# Design review: an antibody Fv against a bacterial deaminase-reductase domain protein

The target was a bacterial bifunctional deaminase-reductase C-terminal domain-containing protein from the Terrabacteria group.

Target sequence: MPKVIYYVASSLDGFIATEDNSLDWLLSFGFASFQDHYDSFIAGIGAIIMGAETYEWIRREQPGTWDYGELPCLVLTHRELQAPPGSGVRFVSGDPEPILEEAMLHAGGRNVWVVGGGDVAAQFADAGLLDELWITYMPVALGTGRPLLPVRNPISGMHLVGTTSFNGGAAELRFARG

Starting Fv, numbered sequentially along each chain: VH: EVQLVESGGGLVQPGGSLRLSCAASGFTIRNRWMHWVRQAPGKGLEWVGWIFASDGNTDYADSVKGRFTISADTSKNTAYLQMNSLRAEDTAVYYCARQFWFEFYWGQGTLVTVSS VL: DIQMTQSPSSLSASVGDRVTITCRASQDIRRNVAWYQQKPGKAPKLLIYSAKFLESGVPSRFSGSGSGTDFTLTISSLQPEDFATYYCQQYDTSQLTFGQGTKVEIK

This is the structural model for those sequences.
Amino acid sequence: MPKVIYYVASSLDGFIATEDNSLDWLLSFGFASFQDHYDSFIAGIGAIIMGAETYEWIRREQPGTWDYGELPCLVLTHRELQAPPGSGVRFVSGDPEPILEEAMLHAGGRNVWVVGGGDVAAQFADAGLLDELWITYMPVALGTGRPLLPVRNPISGMHLVGTTSFNGGAAELRFARG
Amino acid sequence: EVQLVESGGGLVQPGGSLRLSCAASGFTIRNRWMHWVRQAPGKGLEWVGWIFASDGNTDYADSVKGRFTISADTSKNTAYLQMNSLRAEDTAVYYCARQFWFEFYWGQGTLVTVSS
Amino acid sequence: DIQMTQSPSSLSASVGDRVTITCRASQDIRRNVAWYQQKPGKAPKLLIYSAKFLESGVPSRFSGSGSGTDFTLTISSLQPEDFATYYCQQYDTSQLTFGQGTKVEIK
């Protein structure tokens, strides 16, 4: 059964970015320690979903490359933005259920990755559409910032299904529903 | 451990052809930008081209377009540089480098000499 | 096509000196600059990524700064092993471009 997975890095105190959307606290750790885990994860992904702020952040930080290639990518926005050349990016709006249905159609039986941000992930969580949380906690506390998963209603029924430790002191916790 | 090992360099006459390999280990090239970068003796670094191995898309520097072709075989975890219609100015150490976002890792290079 | 202009093309300095190398991009490249050290007969070694973050295993005497079009690599106290050529490189576009290099020689 295909899963909808929120896979993201967080500070110890539950933020995914500073208030001004900086990820410097995360980027300072590099990528080398995480590359094998990422490669394993992305191999099972058939489509991705992200919010407009996340999309624009990626485009600003990586204007020359798109690391998702032709992978179907639904960006939630009402605006007319430009897709990276050669990408599978589409711009969509509306409720989470129809958006996920479209993503699942494109995913071809593989999992769907909700990249973020926290608000978008929370919309899918509030709709009962997130199956798994894969949260990598970095060994840093931010004190304030963009919340990891700002749901409107408490979520329960999640179970720890795995953990992974990384060099440099980060650790991932993986939770799944029922 | 991450490694990139270039091979296939050597002496070739002008107008000739040569195929370079970049064998990767310790990571999969599938979701990486694989670049070729060259350095002529005593000169700086010059980008040659890239491939994104999962979709096979490529791009090339103007100096090599139409003569060089980059390919990848993900089952062998290897990128290739096919060089045709070689010229004296193509003489260089050829490096492969992988890119993922801001992360770059380089091989040790292989020397190509184009001379009569 | 983004041009990267390094300055100076060479410099001489003594052990213990503070060394500064600059790189200017022909357009705004945000922070998408890497700095490399290259010794004769060796591949380039990544020192700095995203203009200011130190690659793992690189000594803390190296630092980078800048954003937009102007970038700086600094060696706070030059050591004998820092005798090398240094390159800036942009990755703001997929067509990578490099500065022409700065050769650092020990007096």
């Amino acid at each position: 059964m295909p899963k909808v997975i929120y896979y993201v890095a967080s500070s110890l105190d539950g933020f995914i970015a500073t208030e001004d959307n900086s990820l410097d606290w995360l980027l300072s750790f590099g990528f080398a320690s995480f590359q094998d885990h990422y490669d394993s994860f992305i191999a099972g992904i058939g489509a991705i979903i992200m919010g407009a702020e996340t999309y624009e952040w990626i485009r600003r930080e990586q204007p020359g490359t798109w690391d998702y290639g032709e992978l179907p990518c639904l960006v939630l926005t009402h605006r007319e933005l430009q897709a990276p050349p050669g990408s599978g990016v589409r711009f969509v709006s509306g409720d989470p259920e129809p958006i996920l249905e479209e993503a699942m159609l494109h995913a071809g039986g593989r999992n769907v990755w909700v990249v973020g941000g926290g608000d978008v992930a929370a919309q899918f969580a509030d709709a009962g559409l997130l199956d798994e949380l894969w949260i990598t906690y970095m060994p840093v506390a931010l004190g304030t910032g963009r919340p990891l998963l700002p749901v409107r209603n408490p979520i329960s029924g999640m179970h720890l299904v795995g953990t992974t430790s990384f060099n440099g002191g980060a650790a991932e916790l993986r939770f799944a529903r029922g | 451990e991450v490694q990139l090992v270039e091979s296939g360099g050597g002496l070739v006459q002008p107008g000739g052809s040569l195929r370079l390999s970049c064998a990767a280990s310790g990571f999969t090239i599938r979701n990486r930008w694989m670049h070729w970068v060259r350095q002529a003796p005593g000169k700086g670094l010059e980008w040659v081209g890239w491939i994104f191995a999962s979709d096979g898309n490529t791009d090339y520097a103007d100096s090599v377009k139409g003569r060089f072709t980059i390919s990848a075989d993900t089952s062998k975890n290897t990128a290739y540089l096919q060089m045709n219609s070689l010229r004296a100015e193509d003489t260089a150490v050829y490096y492969c480098a992988r890119q993922f976002w801001f992360e770059f890792y380089w091989g040790q290079g292989t020397l190509v000499t184009v001379s009569s | 096509d983004i041009q990267m202009t390094q300055s100076p093309s060479s410099l001489s300095a003594s052990v213990g000196d503070r060394v500064t190398i600059t790189c200017r991009a022909s357009q705004d490249i945000r922070r998408n600059v890497a700095w490399y050290q290259q010794k004769p007969g060796k591949a380039p070694k990544l020192l700095i990524y995203s203009a200011k973050f130190l690659e793992s295993g690189v000594p803390s005497r190296f630092s980078g700064s800048g954003s937009g079009t102007d970038f700086t690599l600094t060696i706070s106290s030059l050591q004998p092993e820092d005798f090398a050529t240094y390159y800036c490189q942009q990755y703001d576009t997929s067509q990578l471009t490099f500065g022409q290099g700065t050769k650092v020689e020990i007096k």

All structures and outcomes described here were computed, and none was measured in an experiment.

## 1. Heavy N57K

The first variant put a lysine in place of heavy N57, a CDR-H2 residue with no consistent contact with the target. Predicted affinity stayed about the same, and the starting design remained the baseline.

The lysine formed a salt bridge with target E70 and a hydrogen bond to the backbone of target G86. The cost of desolvating and immobilizing a long, charged side chain may have cancelled what these bonds offered.

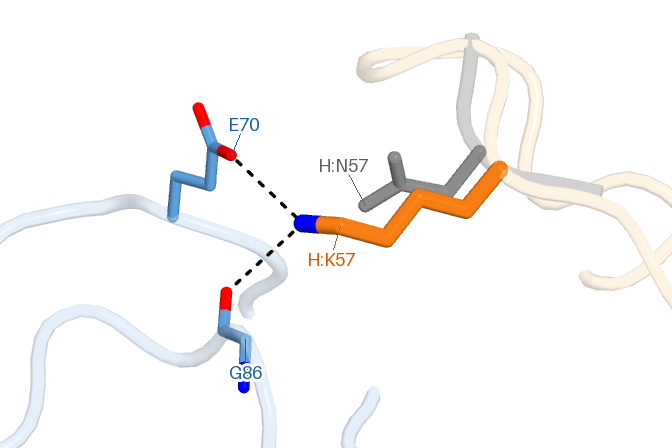
Heavy N57K with target E70 and G86, showing the old side chain in gray, the new one in orange and target residues in blue. Dashes in these pictures mark polar contacts in a single prediction; the text goes by what most predictions agree on, which may be fewer bonds.

## 2. Heavy F100R

Heavy F100 in CDR-H3 lay against target F31, Y38 and D67, and this variant exchanged it for arginine. The swap was predicted to weaken binding greatly and was dropped.

The variant could not be placed reliably on the target, so its contacts were unknown. A likely explanation is that the phenyl ring suited the aromatic patch at target F31 and Y38, where a flexible, charged group would fit poorly and be costly to bury, even with target D67 nearby.

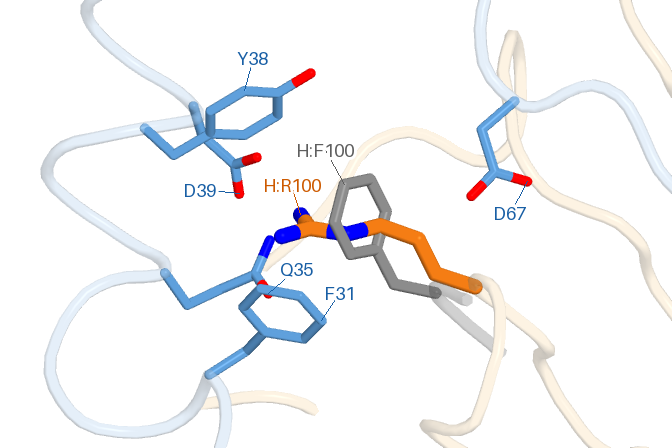
Heavy F100R with target F31, Q35, Y38, D39 and D67.

## 3. Light R30Y

Tyrosine replaced light R30 in CDR-L1, which had rested against target R60 and hydrogen-bonded to its backbone. The variant came out ahead in the prediction and became the baseline.

Light Y30 packed against target R60 and E61 and made a hydrogen bond to the glutamate, while heavy F102 lost contact with target G30. The swap probably helped by removing a positive charge from beside a target arginine and supplying a broad ring with a polar tip.

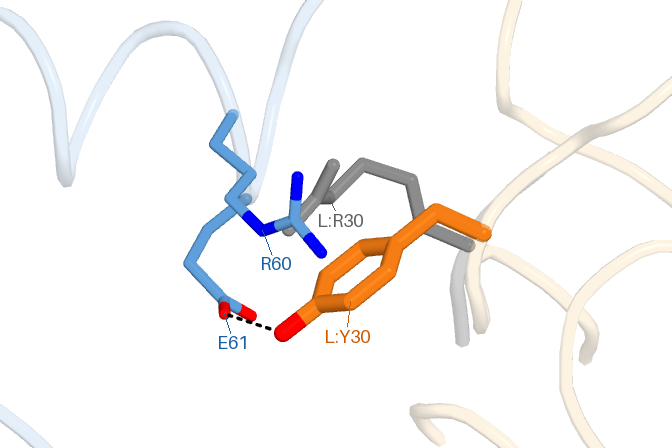
Light R30Y beside target R60 and E61.

## 4. Light D92S

Light D92 in CDR-L3, changed here to serine, shared a backbone-to-backbone hydrogen bond with target G64. The modelled interaction was essentially unchanged, so the aspartate stayed.

Serine made the same bond, and light N32 gained a hydrogen bond to the backbone of target E61 and contact with target P63. Because light position 92 bonded through its main chain, the choice between these side chains probably mattered little.

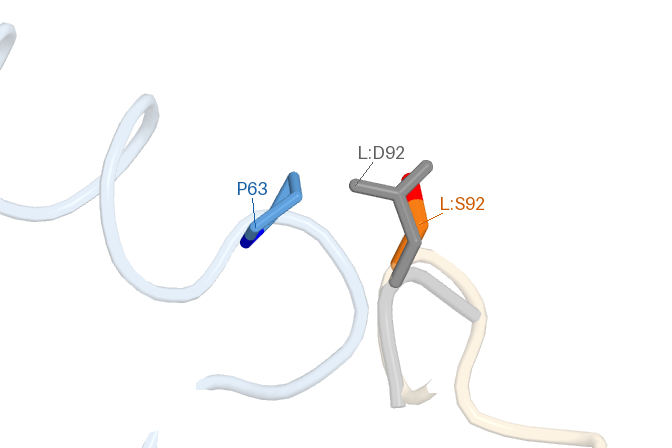
Light D92S near target P63.

## 5. Heavy W33S

Heavy W33 in CDR-H1 covered target T65 and W66 and hydrogen-bonded to target D67. Cutting it down to serine left the variant about level with the baseline in the prediction, and the swap was not kept.

The serine only grazed target T65. Elsewhere, heavy W50 met target T65, heavy F52 met target Y68, and heavy F102 met target E61. Heavy F100 lost contact with target D67, heavy W101 with target Q62, and light D92 lost its bond to target G64. The interface seemed to resettle around the smaller residue, with gains roughly offsetting losses.

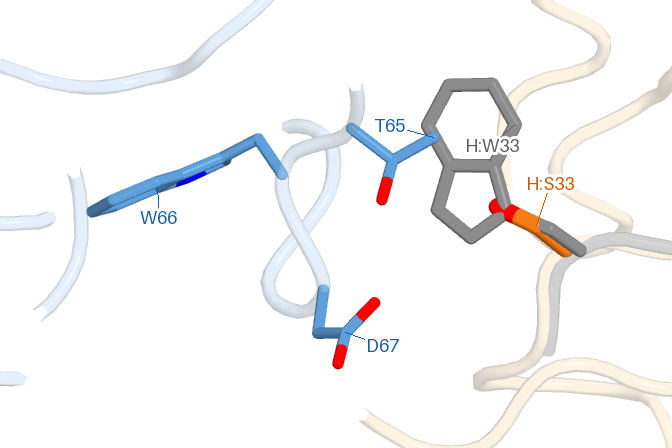
Heavy W33S with target T65, W66 and D67.

## 6. Light S94D

This swap placed aspartate at light S94, a CDR-L3 residue that only brushed target G64 and T65. It had no clear effect on predicted affinity, and the baseline stood.

The aspartate was just as marginal. Neither of those target residues carries a positive charge, so the carboxylate presumably had little to gain there.

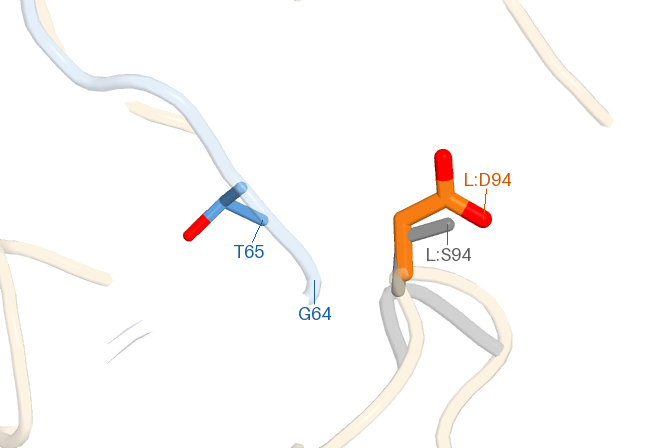
Light S94D near target G64 and T65.

## 7. Light N32H

Histidine was tried at light N32 in CDR-L1, where asparagine made only glancing contact with target R60, E61 and P63. The variant came out neither ahead nor behind in the prediction and was set aside.

The histidine hydrogen-bonded to the backbones of target R60 and E61 and packed against target E61 and P63. However, light Y30 lost its hydrogen bond to target E61. The two light-chain residues may have competed for the same short stretch of target.

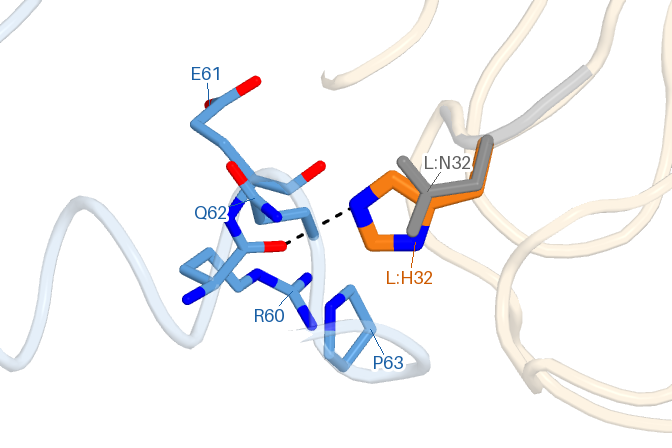
Light N32H with target R60, E61, Q62 and P63.

## 8. Light K52V

Light K52 in CDR-L2 formed a salt bridge with target D24 and was swapped for valine. Predicted binding held about steady, and lysine was retained.

Valine had no lasting contact with the target, while heavy W101 picked up packing against target D67. The salt bridge apparently contributed little on balance, as is common when water can solvate both charges.

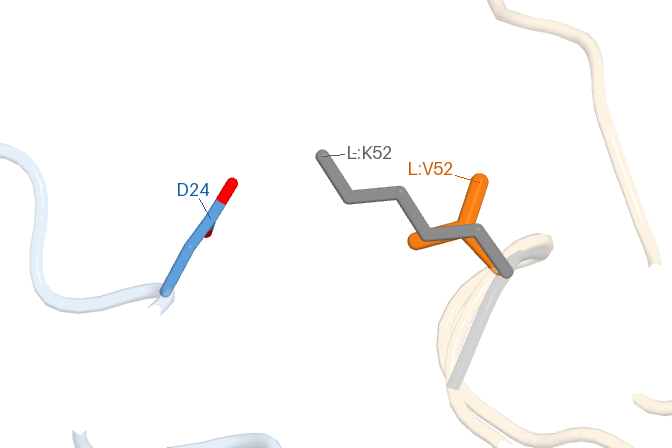
Light K52V beside target D24.

## 9. Heavy R32Y

This variant substituted tyrosine for heavy R32, the CDR-H1 residue salt-bridged to target D39. The modelled interaction was about as strong as before, and the swap was not carried forward.

The tyrosine lay against target Q35 and D39 and hydrogen-bonded to the aspartate. Heavy E103 gained contact with target G30, and heavy T28 lost contact with target D39. Ring packing and a neutral hydrogen bond appeared to be an even trade for the ion pair.

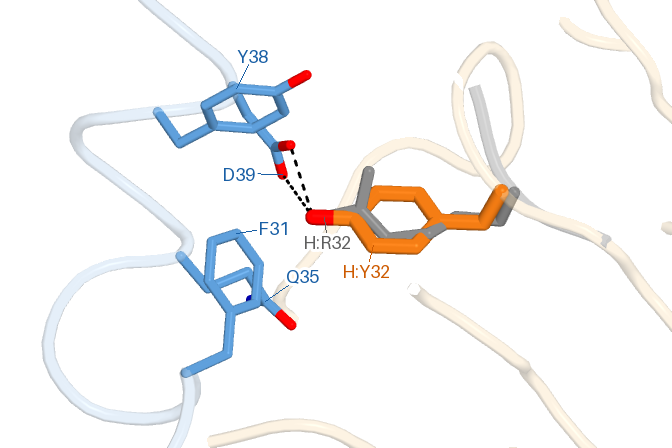
Heavy R32Y with target F31, Q35, Y38 and D39.

## 10. Heavy G26Y

Heavy G26 in CDR-H1 scarcely reached target Q35 and D36. Replacing it with tyrosine left predicted affinity much where it was, and the baseline did not change.

The new residue still only skimmed target Q35 and D36, although heavy E103 gained contact with target G30. The ring probably found no surface to settle against.

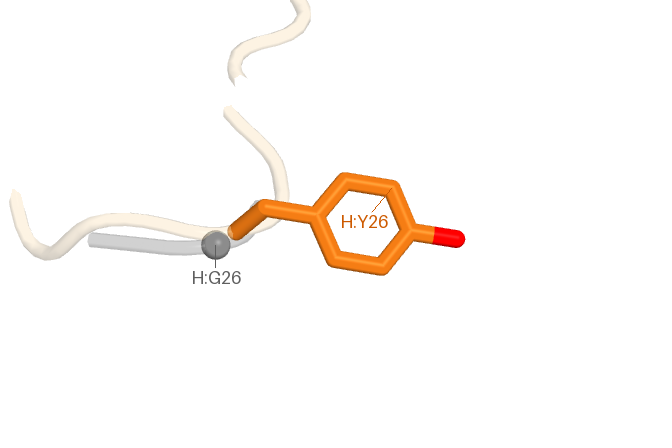
Heavy G26Y, with no target residue close enough to be drawn.

## 11. Heavy T28N

Asparagine replaced heavy T28, a CDR-H1 residue that sat against target D39. The prediction showed no clear difference, so threonine stayed.

The asparagine kept that packing and added a backbone hydrogen bond with target D39. The contacts alone did not explain why the extra bond brought no gain.

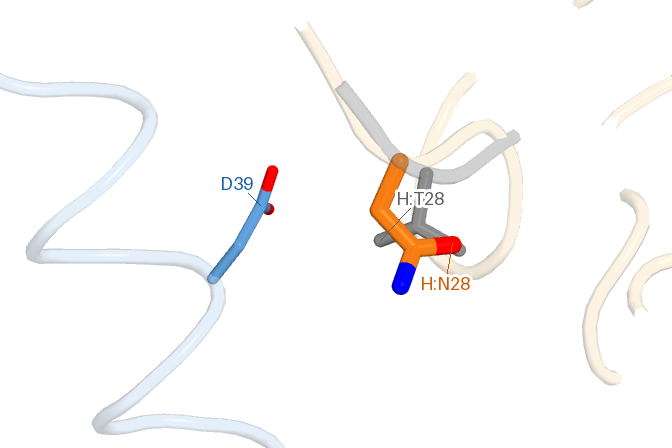
Heavy T28N beside target D39.

## 12. Heavy G26R

Heavy G26, on the fringe of target Q35 and D36, was this time changed to arginine. The variant roughly tied with the baseline in the prediction and was not adopted.

Arginine made only faint contact and formed no salt bridge with target D36. Elsewhere, heavy W101 gained packing against target D67. Together with the tyrosine result, this suggested that side chains here were poorly placed to engage the target.

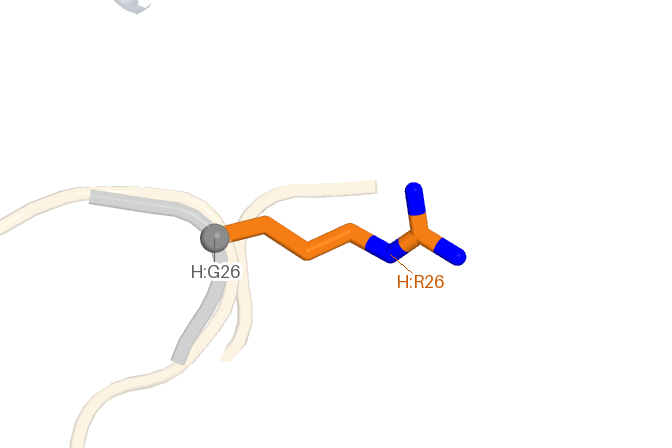
Heavy G26R, with no target residue near enough to show.

## 13. Heavy F102L

Heavy F102 in CDR-H3 rested on target L27 and F31 and was swapped for leucine. Predicted affinity rose, and heavy F102L joined light R30Y in the baseline.

Leucine kept those contacts and also reached target Q62. Heavy W33 gained a hydrogen bond to the backbone of target W66, heavy Q99 bonded to target T65, and heavy F100 met target Q35. In exchange, heavy F100 lost packing against target D67, and heavy W101 against target W57 and Q62. A smaller hydrophobic side chain may have let the heavy-chain loops seat more comfortably, though no single contact accounted for the gain.

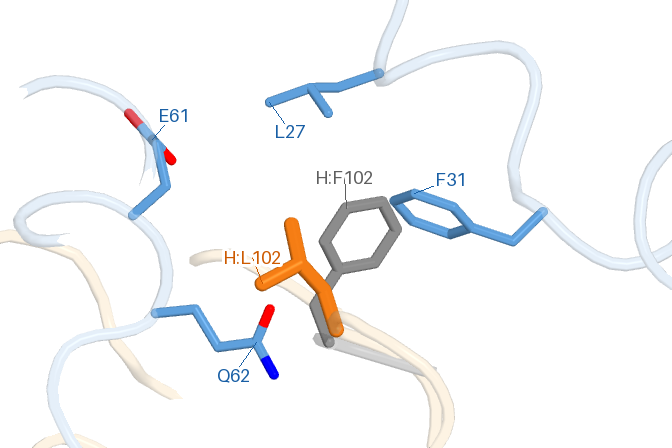
Heavy F102L with target L27, F31, E61 and Q62.

## 14. Heavy W33H

Histidine replaced heavy W33, which in this baseline packed against target T65 and W66 and hydrogen-bonded to the backbone of the latter. The modelled interaction got stronger, and the swap was kept.

Histidine preserved the packing and hydrogen-bonded to target D67. Heavy W50 met target T65, heavy F52 met target Y68, and heavy D55 bonded to the backbone of target E70. Backbone hydrogen bonds from heavy W101 to target Q62 and from light D92 to target G64 disappeared, as did contact between heavy L102 and target L27.

Serine had produced the same new packing at heavy W50 and F52 but had given up most of its own contacts. Histidine was plausibly small enough to let CDR-H2 approach, yet large enough to hold the target loop. The comparison was imperfect, because serine was tried before heavy F102L was present.

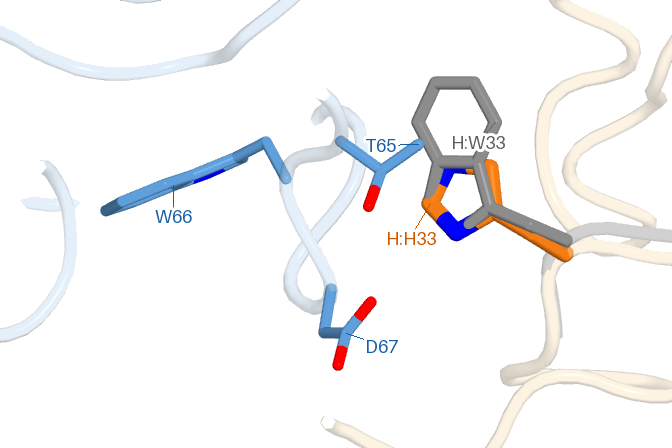
Heavy W33H with target T65, W66 and D67.

## The resulting design

The best design carried light R30Y and heavy W33H/F102L. It came out far ahead of the starting Fv in the prediction, with a confidently modelled interface.

Final Fv: VH: EVQLVESGGGLVQPGGSLRLSCAASGFTIRNRHMHWVRQAPGKGLEWVGWIFASDGNTDYADSVKGRFTISADTSKNTAYLQMNSLRAEDTAVYYCARQFWLEFYWGQGTLVTVSS VL: DIQMTQSPSSLSASVGDRVTITCRASQDIYRNVAWYQQKPGKAPKLLIYSAKFLESGVPSRFSGSGSGTDFTLTISSLQPEDFATYYCQQYDTSQLTFGQGTKVEIK

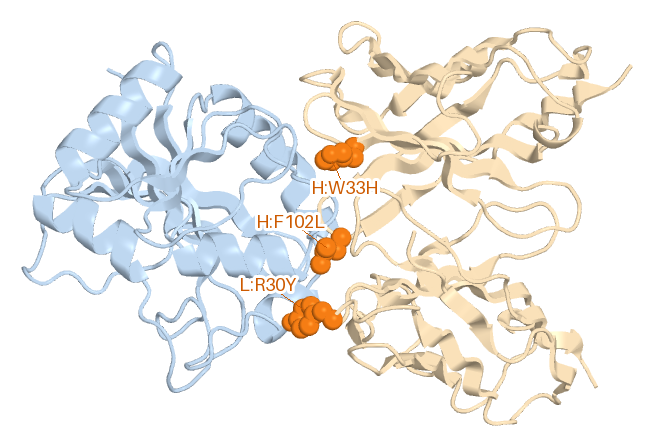
The whole final complex, with the target in pale blue, the binder in pale orange and the side chains that differ from the start as orange spheres.

## What this target wants from a binder

The predictions favored a hydrophobic CDR-H3 over the patch around target F31 and Y38, with aromatic heavy F100 and W101 beside the smaller heavy L102. Arginine at heavy position 100 was the clearest thing to avoid. Heavy W101 was never varied, so its importance was inferred from contacts alone.

Around that core, the predictions preferred rings that could both pack and hydrogen-bond. Histidine at heavy position 33 suited the target loop from T65 to D67, and tyrosine at light position 30 suited target R60 and E61 better than arginine did. At heavy position 32, arginine and tyrosine served about equally as partners for target D39.

The swaps tried at heavy positions 26, 28 and 57 and light positions 32, 52, 92 and 94 left predicted affinity about the same, even when a salt bridge was added or removed. Overall, the predictions favored tuning the size and chemistry of residues already against the target over adding charge or bulk at the rim.